# Editing a nanobody against UPF0235 protein AUK45_00815

The target is the bacterial UPF0235 protein AUK45_00815.

Target sequence: MKYLRIKVIPKSPKTEIVGELDDGTIKIRVAAPPEKGKANAELIKFLAKHFGINKSDIKIISGKSEPLKLVKIES

Starting nanobody, numbered sequentially: QVQLQESGGGLVQPGGSLRLSCAASGRISSNDEWSWFRQAPGKEREFVAVAAWGGSRNFYADSVQGRFTVSRDDAKNTVYLQMNSLKPEDTAVYYCAILERVGYILTPAYWGQGTQVTVSA

Computed backbone of the complex, before any changes:
Amino acid sequence: MKYLRIKVIPKSPKTEIVGELDDGTIKIRVAAPPEKGKANAELIKFLAKHFGINKSDIKIISGKSEPLKLVKIES
Amino acid sequence: QVQLQESGGGLVQPGGSLRLSCAASGRISSNDEWSWFRQAPGKEREFVAVAAWGGSRNFYADSVQGRFTVSRDDAKNTVYLQMNSLKPEDTAVYYCAILERVGYILTPAYWGQGTQVTVSA
Repeated sequence: MKYLRIKVIPKSPKTEIVGELDDGTIKIRVAAPPEKGKANAELIKFLAKHFGINKSDIKIISGKSEPLKLVKIES
Repeated sequence: QVQLQESGGGLVQPGGSLRLSCAASGRISSNDEWSWFRQAPGKEREFVAVAAWGGSRNFYADSVQGRFTVSRDDAKNTVYLQMNSLKPEDTAVYYCAILERVGYILTPAYWGQGTQVTVSA
């Protein structure tokens, strides 16, 4: 199992990793609005592709409603 | 090698409070993060809280946000979990863990033996 600290930047033209904060948090812009879980769904889709794994192996375990998230990856 | 020892578990009434401690032997990297997990009977071990290093924001499972506070005392090589407003659904074995950082990935590397918390009238 692995964990990622992620800051989500919603409402972007492209979903991509855009940098890292001093504390190791990864900034990811997402091509989706923030509401109704749309940004979360886009984030999970992106991470599944990025790591070459199923979306079902990715869970947001903290901060579902916040830009700062803790994400669990089951591998 | 790091060894972790939890303490502070017990029986408490709903609405009560407990403070868990976890002491580590050996050196912990400043980039590693202290965490608490729990496992209720018949359930998978689940994330509870992580104490981030430095001034970084701590994270909590949504089910405990606002009720639990994690803190670390690097001089004592110890992490704490203050549990307030306890509910029967918080009943579980609580485990301390160290998440080792490699780049932006945190991986559980060391686990304690666990301490039982029981919330019952």

All structures here are modeled, and every binding effect is predicted rather than measured.

## Step 1: L106I

The complex with the L106I binder is likely looser than with the starting design, which remains the current lead. In CDR3, L106 forms a backbone hydrogen bond with target Y3 and rests against target Y3 and R5. Isoleucine, which branches closer to the backbone, keeps the Y3 contacts but misses R5, possibly explaining the loss.

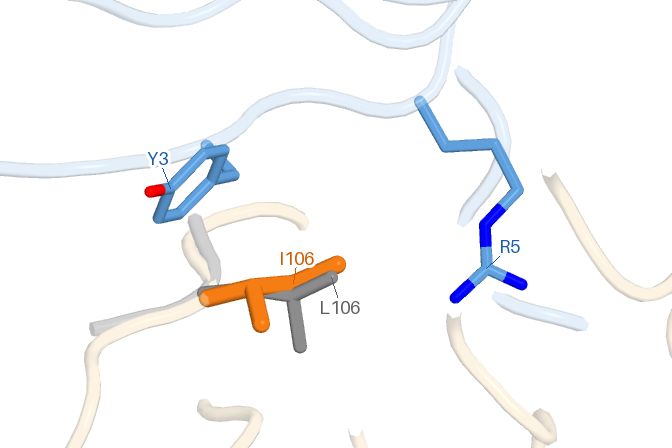
L106I beside target Y3 and R5, with the old side chain gray, the new one orange and target residues blue. Each close-up shows one of several predicted models, with close polar atoms joined by dashes; a bond that most other predictions lack is treated as absent in the text.

## Step 2: L106Y

L106Y yields a binder predicted to grip the target about as firmly as the current lead. Tyrosine preserves leucine's contacts and adds a hydrogen bond to the target's D23 backbone. The cost of stripping water from its hydroxyl may cancel that gain. Leucine stays.

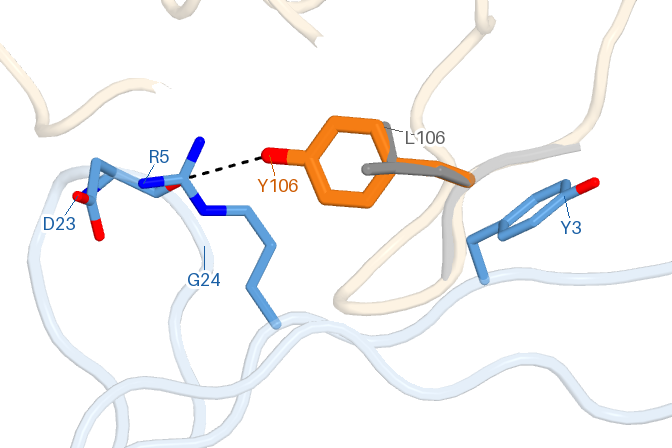
L106Y with target Y3, R5, D23 and G24.

## Step 3: L106D and P108L

The variant with L106D and P108L is predicted to perform worse than the current lead. Aspartate, short and charged, loses target R5. Further along CDR3, position 108 trades packing against target Y3 for a backbone hydrogen bond with target M1. Either edit could be responsible, and both are dropped.

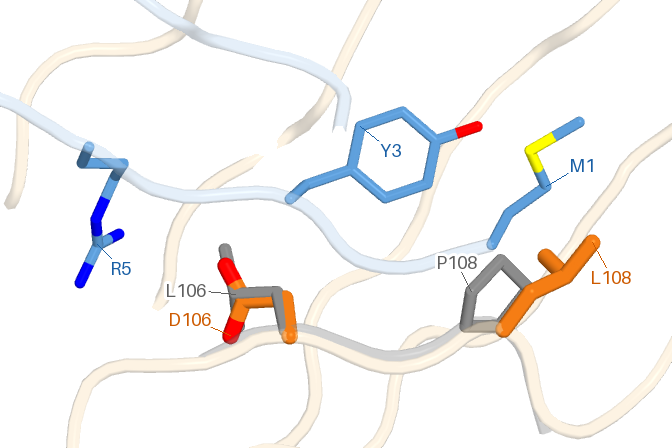
L106D and P108L with target M1, Y3 and R5.

## Step 4: L106F

With L106F, the complex is likely tighter, and this variant becomes the current lead. Phenylalanine retains the contacts with target Y3 and R5 and reaches target G24, while binder R101 gains a hydrogen bond to the target's D22 backbone. A flat ring without tyrosine's hydroxyl appears to suit this site.

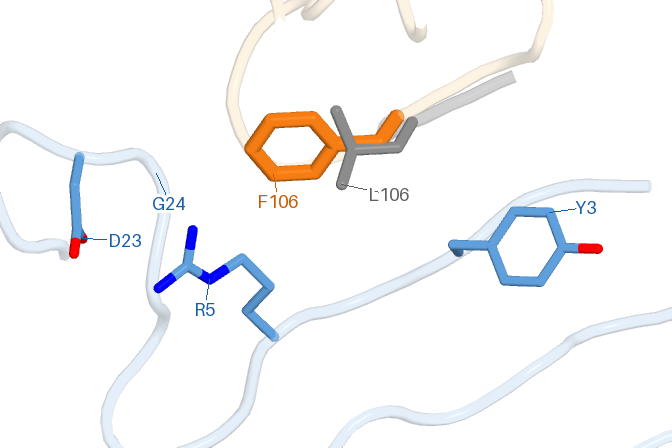
L106F with target Y3, R5, D23 and G24.

## Step 5: R101S

R101S yields a binder expected to hold the target less firmly than the current lead. This CDR3 arginine forms a salt bridge with target E20, bonds to the D22 backbone and touches G24. Serine makes no lasting contact, probably lacking the reach and charge for this acidic patch. Arginine stays.

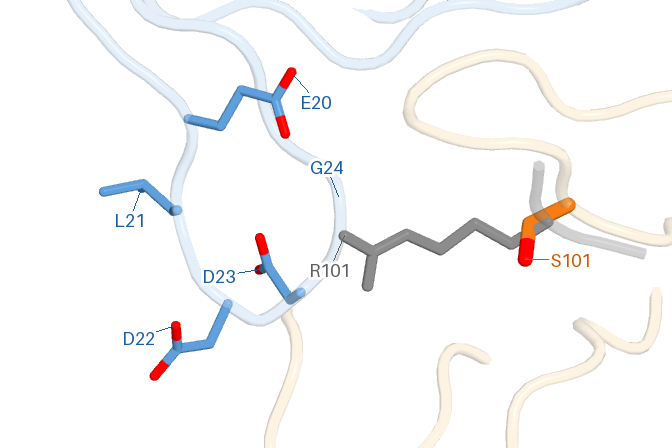
R101S with target E20, D22, D23 and G24.

## Step 6: S56G and F106Y

The variant combining S56G and F106Y performs worse in prediction than the current lead. In CDR2, glycine forfeits serine's hydrogen bond to target D23. Tyrosine exchanges contact with target G24 for a bond to the D23 backbone, and binder R101 loses its bond to target D22. Neither edit is kept, though steps 2 and 4 suggest that tyrosine contributes to the decline.

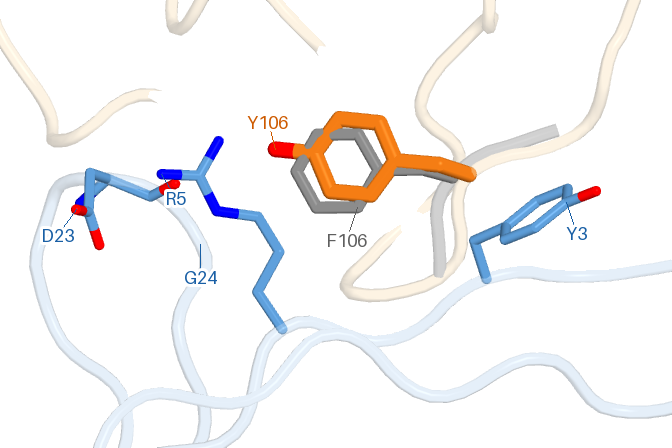
F106Y with target Y3, R5, D23 and G24.

## Step 7: E33W

The binder bearing E33W likely forms a tighter complex and becomes the current lead. This CDR1 position gives up a salt bridge with target R5, but tryptophan lies against both R5 and target L70. Its broad ring plausibly repays the lost charge pair by covering nonpolar surface. Other contacts shift too: binder L99 meets target Y3, and binder F106 leaves R5.

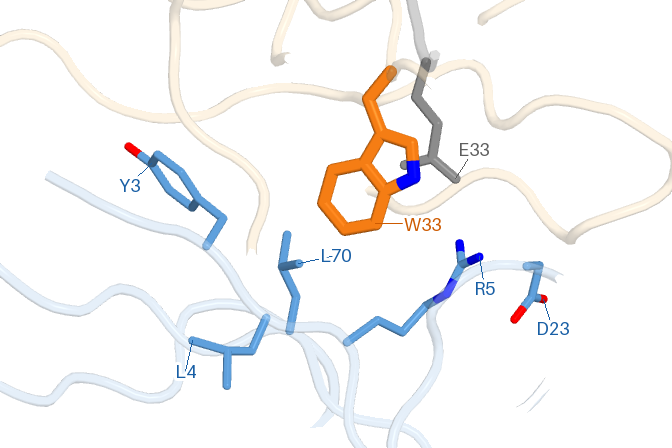
E33W with target Y3, R5, D23 and L70.

## Step 8: A52E and R101A

Together, A52E and R101A yield a binder predicted to grip far less firmly than the current lead. In CDR2, A52 only grazes target R5; glutamate forms a salt bridge there but sits near the like-charged target D23. Alanine at 101 loses the bonds to target E20 and D22. That echoes step 5, although the two effects cannot be separated. Both edits are discarded.

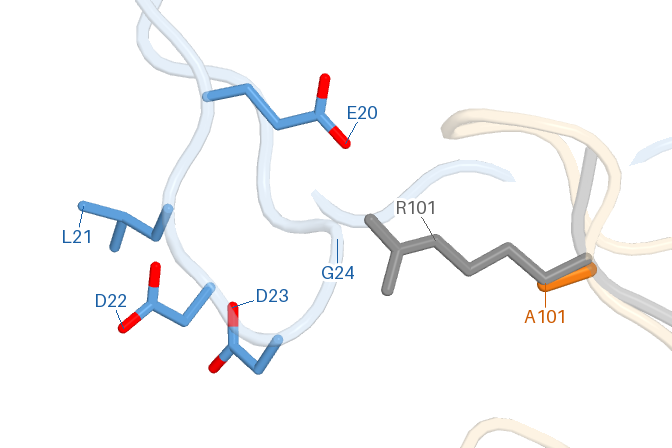
R101A with target E20, D22, D23 and G24.

## Step 9: W53E and R57P

The variant carrying W53E and R57P is expected to outperform the current lead, and replaces it. Both edits lie in CDR2. Tryptophan rested on target D23, whereas glutamate forms a salt bridge with target R5 despite D23's nearby negative charge. Proline exchanges a backbone hydrogen bond to R5 for packing against target L68. Binder R101 also gains a bond to the D23 backbone. The credit belongs to the pair.

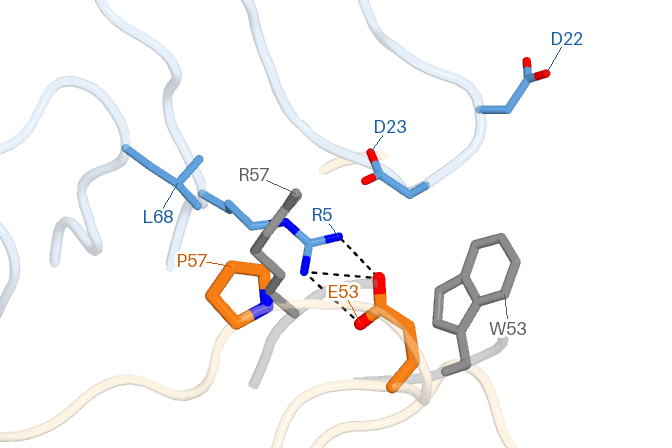
W53E and R57P with target R5, D22, D23 and L68.

## Step 10: R101G

The complex with the R101G binder is likely much looser than with the current lead. Glycine has no side chain to replace arginine's hydrogen bonds to the backbone of target D22 and D23, and binder E53 loses its salt bridge as well. Arginine appears to anchor this target loop, and it stays.

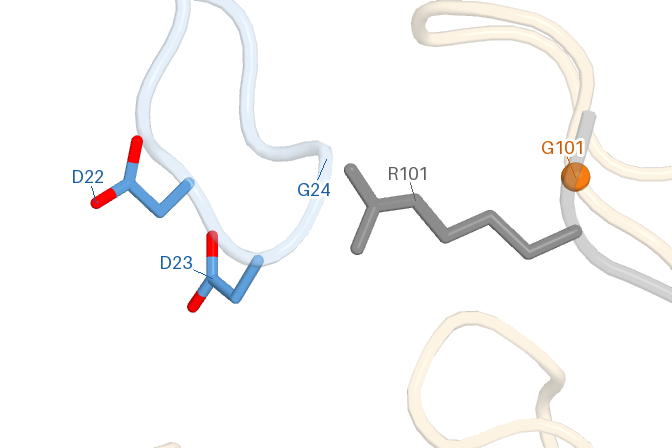
R101G with target D22, D23 and G24.

## Step 11: G54A

G54A yields a binder whose predicted grip matches the current lead's. Neither residue at this CDR2 position makes sustained contact with the target, so the added methyl group probably has little to act on. Glycine is retained.

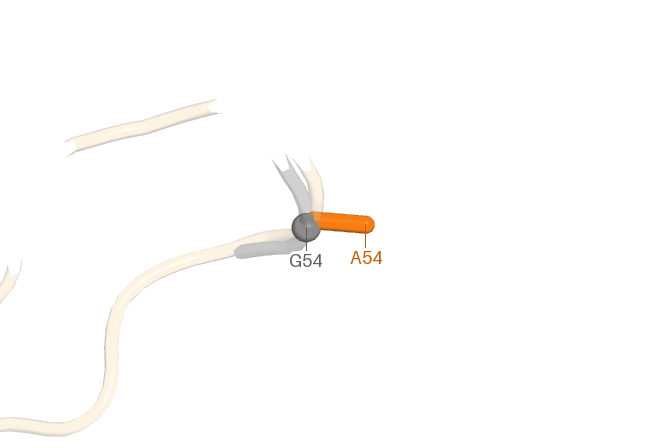
G54A, with no target residue near enough to show.

## Step 12: F106G

The F106G variant is predicted to perform far worse than the current lead and is dropped. The backbone hydrogen bond with target Y3 survives, but the packing against Y3 disappears. Binder W33 shifts from target L70 toward D23 and G24, and binder E53 loses its salt bridge. The phenyl ring may therefore also hold neighboring contacts in place.

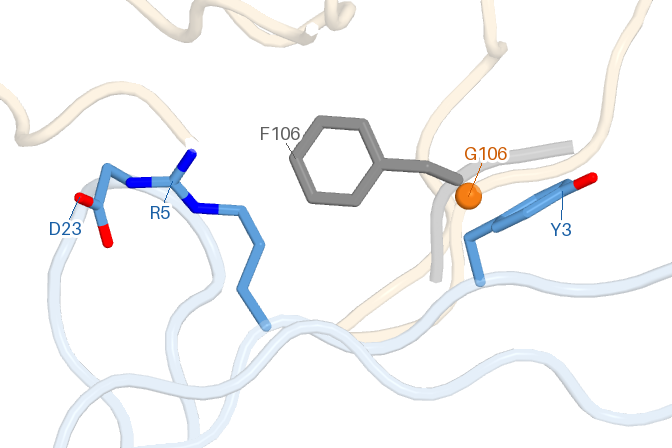
F106G with target Y3, R5 and D23.

## Step 13: V50W

With V50W, the complex is likely much looser than with the current lead. In CDR2, valine just brushes target L70, while tryptophan presses against both L70 and R5. However, binder W33 and E53 both lose their hold on R5, suggesting that a second large ring crowds the site. Valine stays.

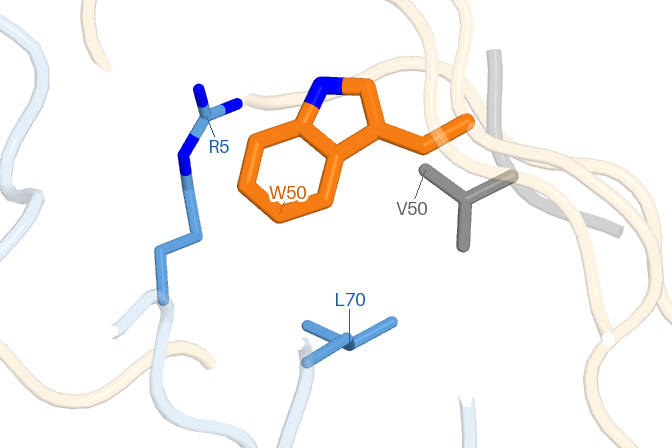
V50W with target R5 and L70.

## Step 14: S56D and G103Y

S56D with G103Y yields a binder expected to grip far less firmly than the current lead. Aspartate turns a glancing contact with target D23 into a close approach of like charges. In CDR3, tyrosine meets target E20, where glycine only skimmed G24. Binder E53 loses its salt bridge and R101 its bond to D23. Repulsion or added bulk could be responsible, and neither edit is kept.

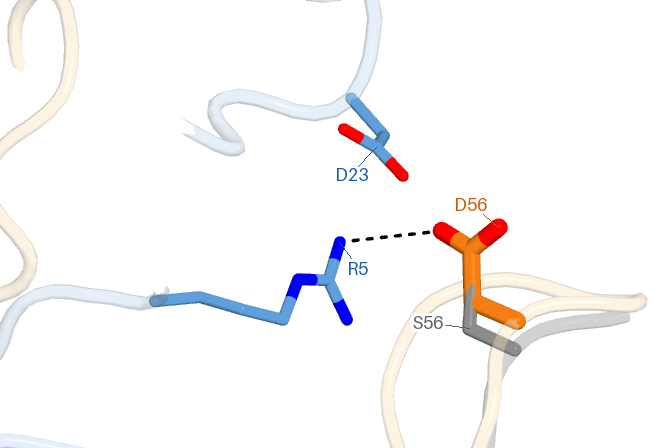
S56D with target R5 and D23.

## Step 15: Y104F

The Y104F variant is predicted to perform on par with the current lead. Both CDR3 rings lie against target E20, G24 and I26, so the hydroxyl seems dispensable. Tyrosine remains.

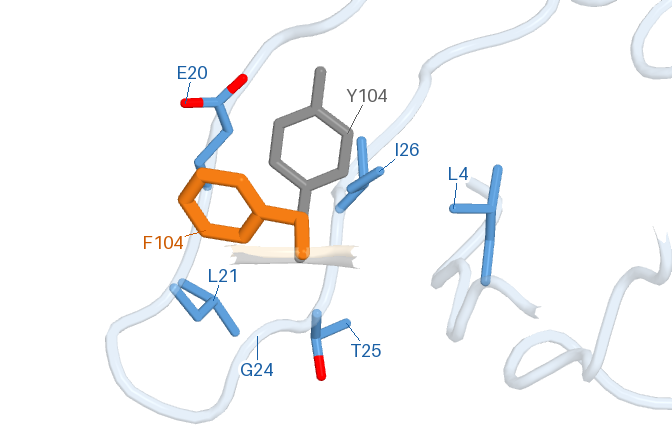
Y104F with target E20, G24 and I26.

## Step 16: F106L

The complex with the F106L binder is likely much looser than with the current lead, so phenylalanine stays. Leucine makes the same contacts with target Y3, which leaves the size of the drop unexplained locally. Binder Y104 loses target E20 and G24, and binder R101 stops packing on target D23, hinting that the ring helps position CDR3.

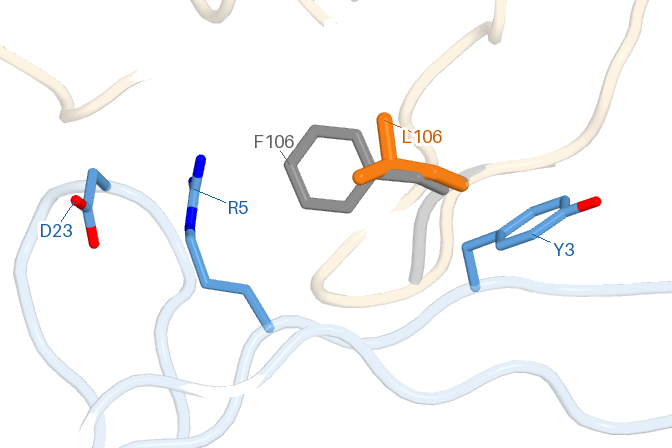
F106L with target Y3, R5 and D23.

## Step 17: E53S

E53S yields a binder predicted to hold the target far less firmly than the current lead. Serine removes both the salt bridge with target R5 and the like-charge contact with D23, and several CDR3 contacts also lapse. The attraction evidently outweighs the repulsion, and glutamate is retained.

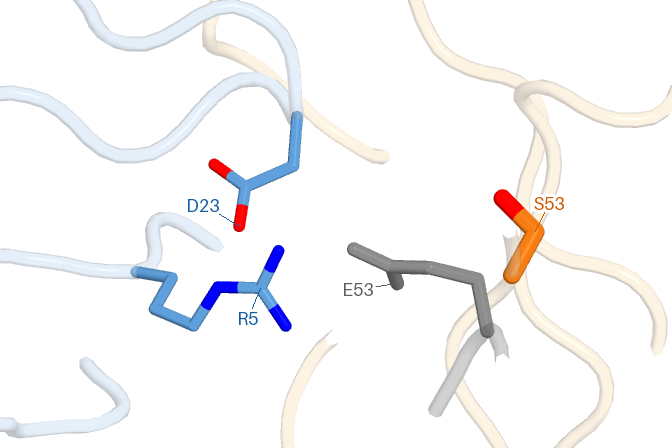
E53S with target R5 and D23.

## Step 18: G103A

The G103A variant is expected to perform about as well as the current lead. Like glycine, alanine only skims target G24, so a methyl group seems tolerated without adding anything. Glycine stays.

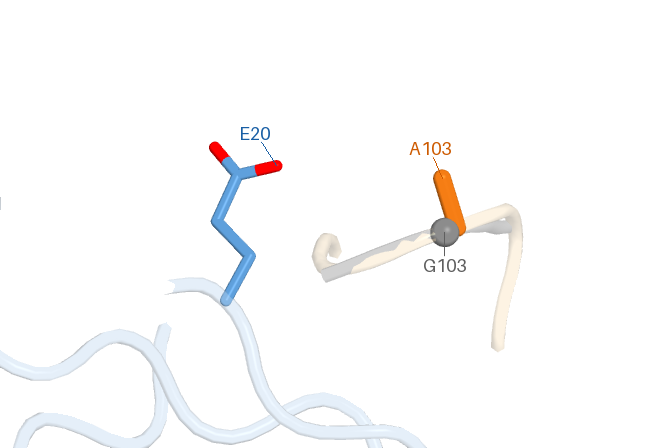
G103A with target E20.

## What the predictions favor

The best design comes from step 9 and carries E33W, W53E, R57P and L106F. It is predicted to bind far better than the starting nanobody, with a confidently modeled interface.

Final sequence: QVQLQESGGGLVQPGGSLRLSCAASGRISSNDWWSWFRQAPGKEREFVAVAAEGGSPNFYADSVQGRFTVSRDDAKNTVYLQMNSLKPEDTAVYYCAILERVGYIFTPAYWGQGTQVTVSA

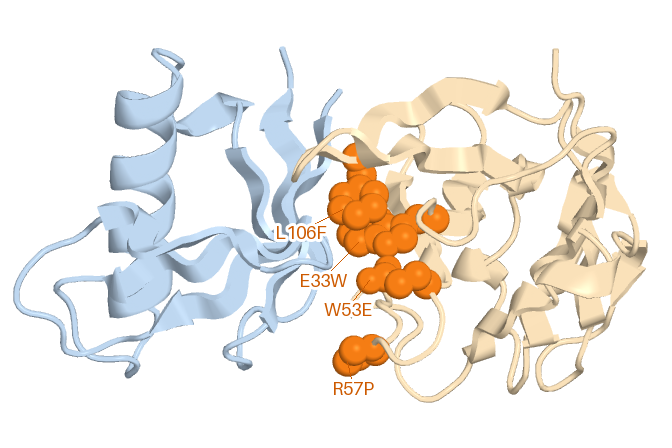
The final complex, with the target pale blue, the binder pale orange and side chains changed from the start as orange spheres.

The predictions favor a binder that pairs its backbone with target Y3 and covers that residue with phenylalanine at 106. Target R5 is well served by tryptophan at 33, which also reaches target L70, and by glutamate at 53. The target's acidic D22–D23 loop favors the long, hydrogen-bonding arginine at 101. Either tyrosine or phenylalanine at 104 covers target I26.

The binder's framework residues F37, F47 and F59 add aromatic packing across target Y3, I61, L68 and L70, although no edit tests them. Proline at 57 also meets target L68, but is tried only alongside W53E.

The models disfavor small residues at binder position 101, aliphatic residues or glycine at 106, serine at 53 and tryptophan at 50. Aspartate at 56 is suspect, though never tested alone. An added contact is a poor guide to predicted binding when it displaces those already holding the target.